Student: What is the target, and where does the antibody meet it?

Tutor: It is the bacterial UPF0235 protein A3G31_00635. The site includes the strands and turn from Val19 to Leu27, the strand around Leu6, helical Ile51 and Phe52, and a loop carrying Ile79 and Ile81. All structures and outcomes here come from computer prediction, not measurement.

Student: The target sequence is: MQKTLLKIKVTPRSSKNEVKELSDGVLRIRLTSPPTEGKANEHLVKFLAEIFNIKKSDIRIVSGFKSREKLVEISAKSIQIPTIKKV

The starting antibody Fv is: VH: QVQLQQSGAELAKPGASVNLSCKASGYTFTNYPMHWVKQRPGQGLEWIGYILAFFGLRSYNQQFKDKATLTADKSSSTAYMQLSRLTYEDSSVYYCARTRKPFYESNYGIGVWGTGTTVTVSS VL: DVLMTQIPLSLPVSLGDQASISCRSSQNLVNFAGINLLEWYLQKPGQSPKLLIYKASNRASGVPDRFSGSGSGTDFTLKISRVEAEDLGVYYCFQSLKLPRTFGSGTKLEIK

Predicted structure:
């Protein structure tokens, strides 16, 4: 099983949850949660599980628990990503 | 085989708009950023922007922010670039180009280029 | 914006010569994982650009081993160990670390 390592920069207290930008290998994500470290991390994991259509248990913050810049490991090779079959 | 099939040449008048298409095949369209690049006759390459259909993300070079609009149709695996309020300076070849890897891998650079679409703006 | 400076702008060579093209960036191109996000492209006359080198030193699929890329940080080099007639065209470096993405001005390889 291959593990994917994502670098994420979080902006809390936003008007909505969204992936804002992909730059320099970093996903910039806005979250509605307050900047409280535990709540922002919980919200991030919930949001990533939702947008990748995977279980929260497949997602692990491996560094940056107290930082807006985090490394996140996704251990599911079967990320549920829409596939458009060529006919 | 990964292929990017671009629409045919466009002849337009100043002030008009054109919509360029880039039909992707041979891979999962939504998972790879699609870049757009401009090349004026006899000149170098200019990066316009990218679209990542998975998230609906768009990023533009500021020079093109009011000129180019990037969209995608997931059902047809087609990326589009609309060029608006055309001037003679917009006469160029426009390339679509896909990254080497999907967004969730180490995404390093542009790997596959389309054939280009020539836009000629003439009175 | 990251400025990409290529030297030379024109490079005349004889067949079989070694050719060397320099690319300097105004900013460090190393990402969070220690990888140089610098690519080299060849555009032959009348054709689309084609990827030669990614991550500063990795040859793309189907690229002959006479092409090699080197360098780190802000200074990068593309070398062709034995120039062949099919190598004619314009070479571009490209940084893929920062937005906006930026190309070098190009180096025209001319065979004499």

Tutor: Numbering is sequential along each chain. H: and L: mark the antibody's heavy and light chains, and residues without a prefix are the target's. Each round is compared with the reference, the best design so far.

Student: We begin with H:phenylalanine 55 to tyrosine. This CDR-H2 ring rests against Val19, Leu27, Ile51 and Phe52. Does the substitution raise binding?

Tutor: It doesn't; predicted binding drops sharply, and no reliable pose emerges. The added hydroxyl probably suits these nonpolar neighbours poorly.

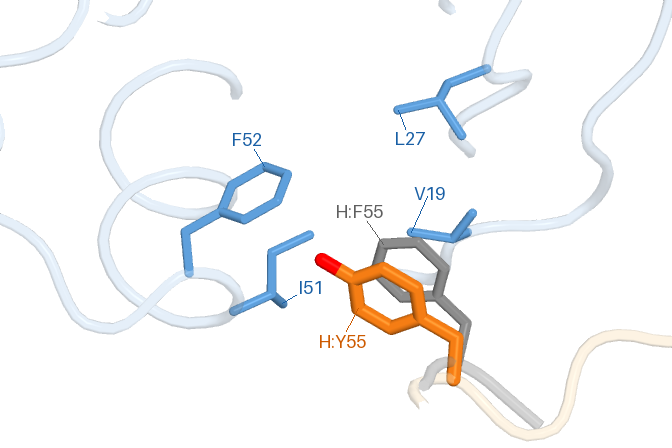
H:Phe55 to tyrosine, overlaid on the reference pose near Val19, Leu27, Ile51 and Phe52, with the old side chain gray, the new orange and target residues blue. Each close-up shows one of several predicted models, with close polar atoms joined by dashes; the text follows the consensus of the predictions, so the two can differ.

Student: Is complex formation favoured or disfavoured by L:leucine 99 to serine? The leucine, in CDR-L3, lies against Glu21.

Tutor: Neither; predicted formation is about the same. Serine makes no lasting contact, while L:Phe32 picks up Val26. The leucine's contact seems dispensable, but the reference stays.

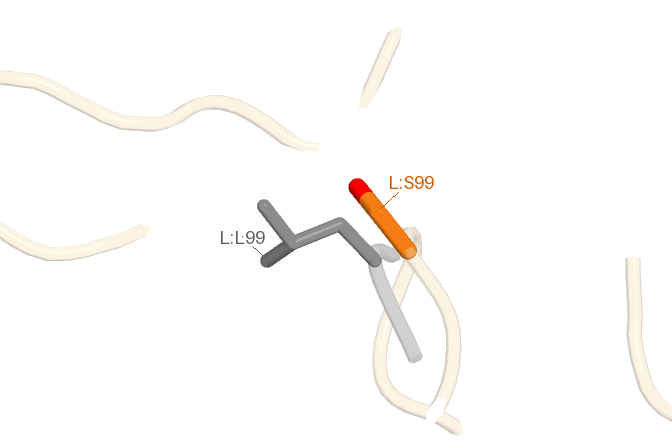
L:Leu99 to serine, with the reference overlaid on the variant's pose.

Student: Next come H:leucine 52 to tyrosine, H:phenylalanine 55 to leucine and H:leucine 57 to tyrosine. H:Leu52 grazes Leu22, H:Phe55 occupies its nonpolar patch, and H:Leu57 covers Val19, Lys20 and Glu21. Do they weaken or strengthen binding?

Tutor: They weaken it greatly in the prediction, leaving the pose uncertain. Two bulky tyrosines may crowd CDR-H2, though no single substitution can be blamed.

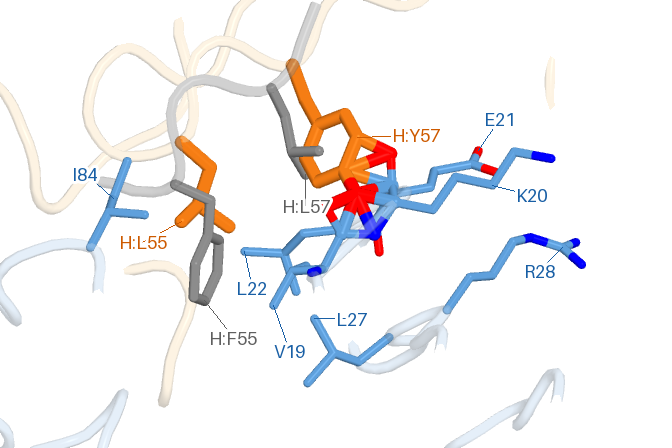
H:Leu57 to tyrosine and H:Phe55 to leucine, near Val19, Lys20, Glu21, Leu22 and Leu27.

Student: H:Pro102, in CDR-H3, has no consistent target contact. True or false: H:proline 102 to glycine changes binding very little.

Tutor: False; predicted binding deteriorates severely, with no trustworthy pose. Contacts don't explain it. Proline restricts the backbone and glycine frees it, so the proline may hold neighbouring H:Phe103 and H:Tyr104 in position.

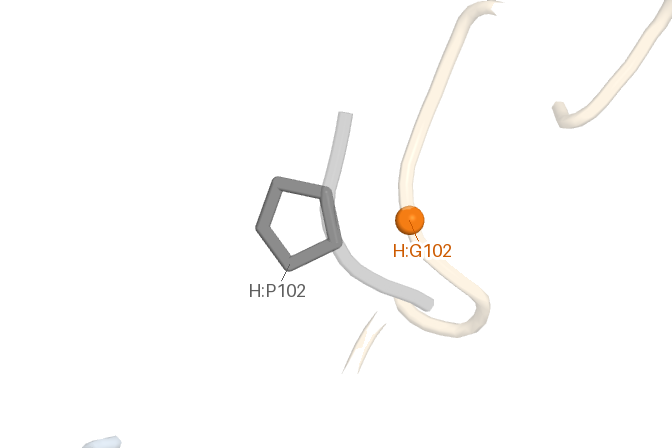
H:Pro102 to glycine, with no target residue close enough to draw.

Student: Consider H:phenylalanine 54 to glutamine, H:phenylalanine 55 to tyrosine and H:tyrosine 104 to phenylalanine. H:Phe54 touches Phe52, Ile81 and Pro82, H:Phe55 its usual patch, and H:Tyr104 Thr4 and Ile79. Does complementarity improve?

Tutor: No, modelled binding clearly worsens, and the antibody's placement is unreliable. Tyrosine at H:55 was harmful alone and could account for this, so we learn little about the other two.

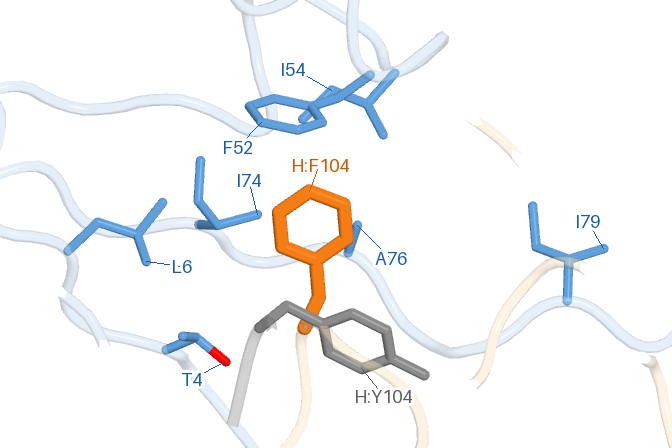
H:Tyr104 to phenylalanine, near Thr4, Leu6, Phe52 and Ile79.

Student: How would you describe the impact of H:phenylalanine 55 to arginine, L:phenylalanine 32 to tyrosine and L:leucine 97 to methionine? Beforehand, H:Phe55 sits in its patch, L:Phe32 has no stable contact, and L:Leu97 meets Asp24.

Tutor: Strongly negative for binding, the prediction suggests, and no dependable pose appears. A charged arginine among hydrophobic side chains is the likeliest cause, though it isn't tested alone.

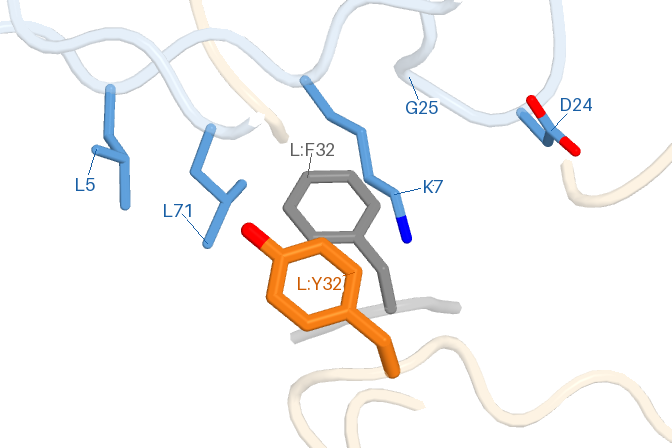
L:Phe32 to tyrosine, overlaid on the reference pose near Leu5, Lys7, Asp24 and Gly25.

Student: L:Arg101, in CDR-L3, just brushes Ser23 and Asp24. Say whether L:arginine 101 to tyrosine raises binding.

Tutor: It does; predicted binding is plainly better, and this becomes the reference. Tyrosine lightly touches the same residues plus Leu22, while H:Phe54 loses Pro82. Such small shifts hardly explain the gain, but a neutral ring may fit beside this turn better than a flexible, charged chain.

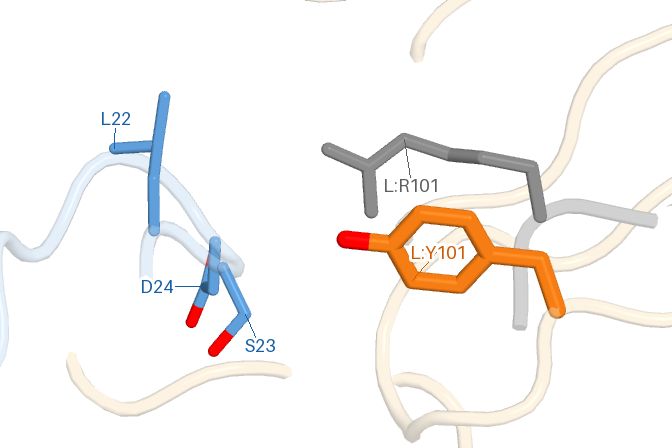
L:Arg101 to tyrosine, beside Leu22, Ser23 and Asp24.

Student: Is complex formation favoured or disfavoured by H:phenylalanine 55 to leucine alone? The ring still contacts Val19, Leu27, Ile51 and Phe52.

Tutor: Clearly disfavoured, as computed. Leucine retains only Phe52, and H:Leu57 loses Lys20. In this setting the smaller side chain apparently leaves the patch poorly covered. We keep the reference.

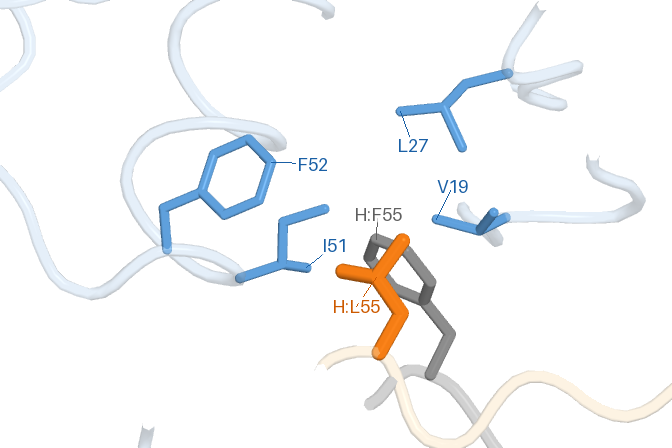
H:Phe55 to leucine, near Val19, Leu27, Ile51 and Phe52.

Student: Take H:tyrosine 50 to serine, H:phenylalanine 54 to tryptophan and H:phenylalanine 55 to tyrosine. H:Tyr50 hydrogen-bonds to Glu21 and the Leu22 backbone, H:Phe54 leans on Phe52 and Ile81, and H:Phe55 covers its patch. Does binding weaken or strengthen?

Tutor: It is expected to weaken greatly, and the antibody sits differently. The serine skims Ile81, the tryptophan lands on Leu22, Asp24 and Gly25, and the new tyrosine on Leu6 and Leu22. Losing hydrogen bonds while enlarging both rings probably undoes the original fit.

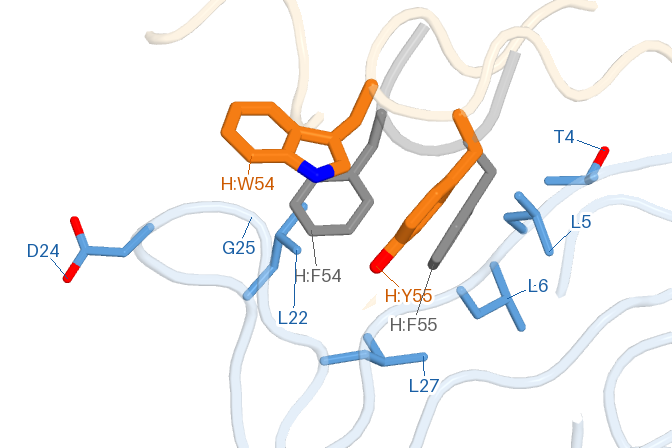
H:Phe55 to tyrosine and H:Phe54 to tryptophan near Leu6, Leu22, Asp24 and Gly25, with the reference overlaid on the variant's pose.

Student: H:Leu57 spans Val19 through Leu22, H:Phe103 presses on Leu27 and Phe52, and L:Tyr101 skims Leu22 through Asp24. True or false: H:leucine 57 to tyrosine, H:phenylalanine 103 to glutamine and L:tyrosine 101 to tryptophan together change binding very little.

Tutor: False; modelled binding deteriorates badly, without a credible pose. Glutamine may be too polar for Leu27 and Phe52, or the larger rings may not fit. We can't separate these effects.

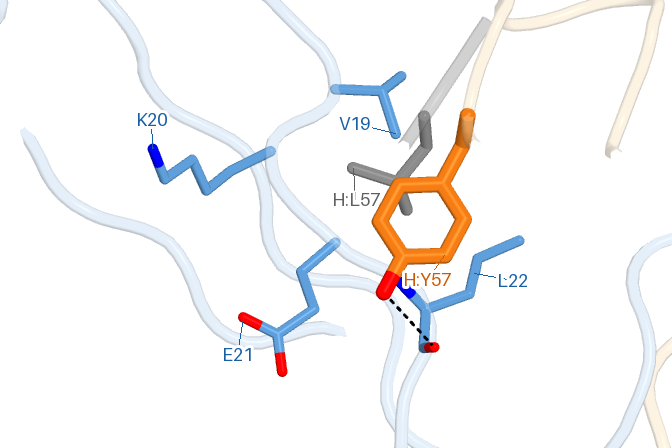
H:Leu57 to tyrosine, beside Val19, Lys20, Glu21 and Leu22.

Student: Does H:asparagine 107 to glycine improve complementarity? This CDR-H3 asparagine has no persistent contact.

Tutor: No, predicted binding is essentially unchanged, as is the reference. Glycine makes no regular contact either, so the side chain seems to matter little here.

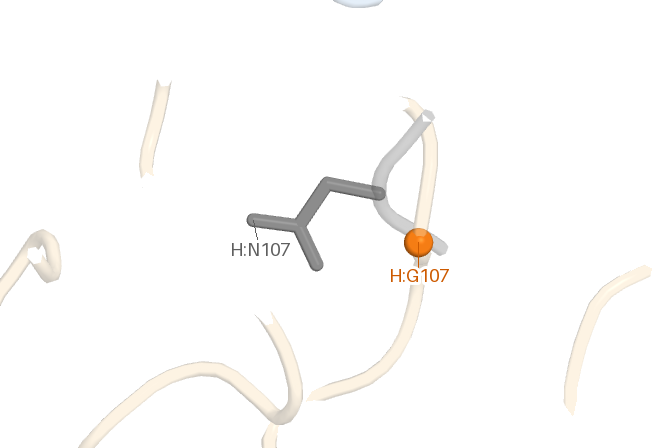
H:Asn107 to glycine, with no target residue near enough to show.

Student: What is the impact of H:proline 33 to glutamine, H:phenylalanine 54 to glycine and L:tyrosine 101 to histidine? H:Pro33 grazes Leu22, H:Phe54 meets Phe52 and Ile81, and L:Tyr101 lightly touches Leu22 through Asp24.

Tutor: Most likely very negative: computed binding plunges and the pose is unresolved. Glycine offers Phe52 no side chain to rest against, although either accompanying substitution could also contribute.

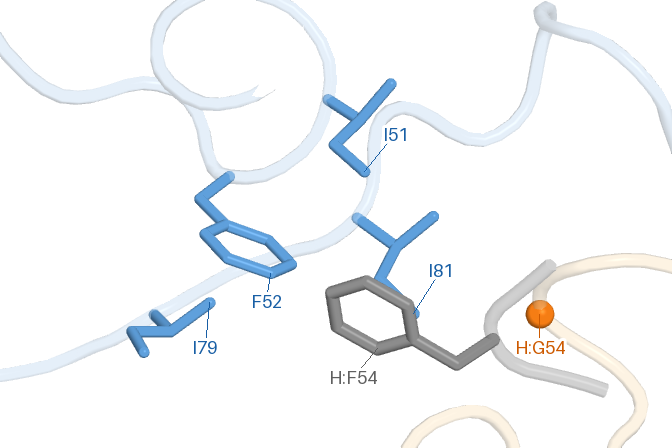
H:Phe54 to glycine, near Ile51, Phe52, Ile79 and Ile81.

Student: Say whether H:phenylalanine 55 to tyrosine raises binding with L:Tyr101 present. The phenylalanine has its same hydrophobic neighbours.

Tutor: It doesn't; predicted binding again falls steeply, with no convincing pose. The same result in two backgrounds strengthens the inference that this patch rejects a hydroxyl.

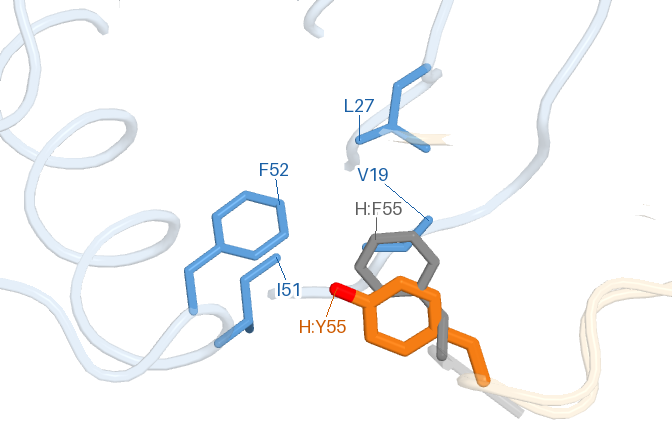
H:Phe55 to tyrosine, near Val19, Leu27, Ile51 and Phe52.

Student: Is complex formation favoured or disfavoured by H:phenylalanine 54 to leucine, H:tyrosine 108 to glycine and L:alanine 33 to glutamate? Only H:Phe54 has steady contacts, with Phe52 and Ile81.

Tutor: Plainly favoured in the prediction, so all three enter the reference. H:Leu54 keeps Phe52, while the glycine and glutamate still make no lasting contact. H:Phe103 gains Leu22 and Ile79, H:Tyr104 gains Leu6, and L:Asn31 loses Asp24. CDR-H3 may be settling closer to the target, but no one substitution can take the credit.

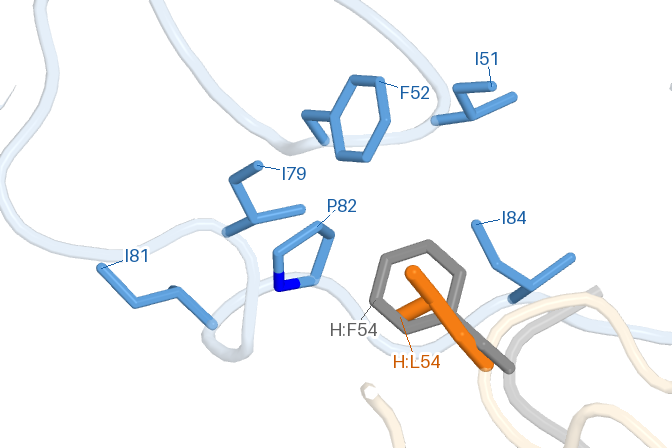
H:Phe54 to leucine, near Ile51, Phe52, Ile79 and Ile81.

Student: On this reference, does H:phenylalanine 55 to leucine weaken or strengthen binding? The ring again touches Val19, Leu27, Ile51 and Phe52.

Tutor: It clearly strengthens predicted binding and is carried forward. Leucine now holds Val19 and Ile51 as well as Phe52. H:Phe103 gains Leu6 and L:Tyr101 hydrogen-bonds to Ser23, while H:Leu57 loses Lys20 and H:Tyr104 loses Ile79. This substitution hurt earlier, so the previous round's changes, perhaps the adjacent H:Leu54, seem to let leucine seat properly.

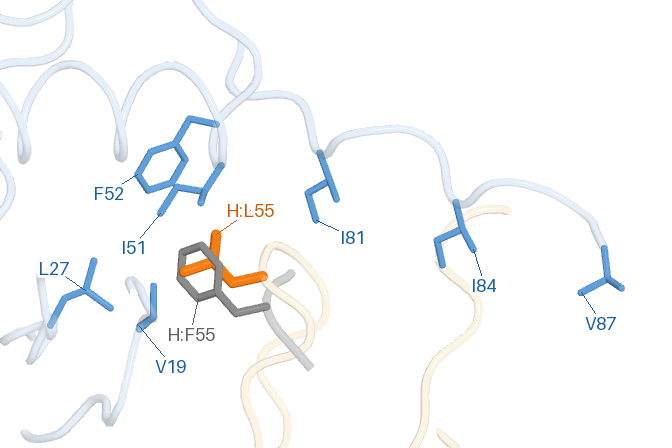
H:Phe55 to leucine, near Val19, Leu27, Ile51, Phe52 and Ile81.

Student: Which design is best overall?

Tutor: That last one, carrying H:Leu54, H:Leu55, H:Gly108, L:Glu33 and L:Tyr101. Its predicted binding is far better than the starting design's, and its interface is confidently modelled.

Its sequence is: VH: QVQLQQSGAELAKPGASVNLSCKASGYTFTNYPMHWVKQRPGQGLEWIGYILALLGLRSYNQQFKDKATLTADKSSSTAYMQLSRLTYEDSSVYYCARTRKPFYESNGGIGVWGTGTTVTVSS VL: DVLMTQIPLSLPVSLGDQASISCRSSQNLVNFEGINLLEWYLQKPGQSPKLLIYKASNRASGVPDRFSGSGSGTDFTLKISRVEAEDLGVYYCFQSLKLPYTFGSGTKLEIK

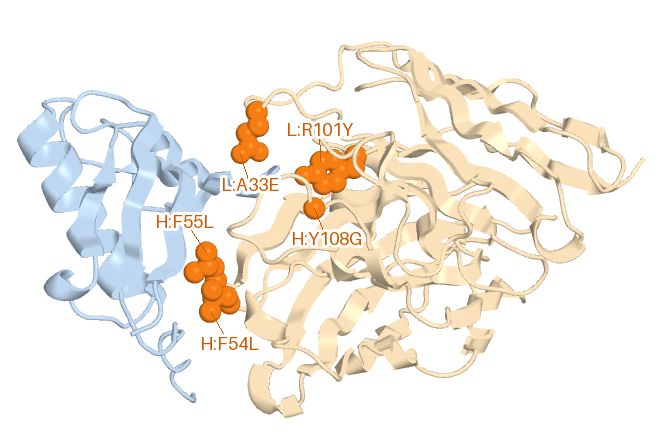
The whole final complex, with the target pale blue, the antibody pale orange and the substituted side chains as orange spheres.

Student: So what does this target want from a binder?

Tutor: The predictions favour hydrophobic side chains around Phe52. H:Leu54 also reaches Ile79 and Ile81, H:Leu55 covers Val19 and Ile51, and aromatic H:Phe103 meets Leu6, Leu22 and Leu27. Beside them, H:Leu57 lies along Val19, Glu21 and Leu22.

Polar contacts border this core. H:Tyr50 hydrogen-bonds to the Leu22 backbone, L:Tyr101 to Ser23, L:Asn31 to Asp24, and the H:Tyr104 backbone to Lys7. Of these, only tyrosine at L:101 is supported by a single substitution.

The predictions argue against tyrosine at H:55 and glycine in place of H:Pro102. Less certainly, since they come only in combinations, they discourage arginine at H:55, tyrosine at H:57 and glutamine at H:103. L:99 and H:107 appear tolerant of smaller residues. At H:55, they favour staying nonpolar and choosing the size together with the surrounding residues.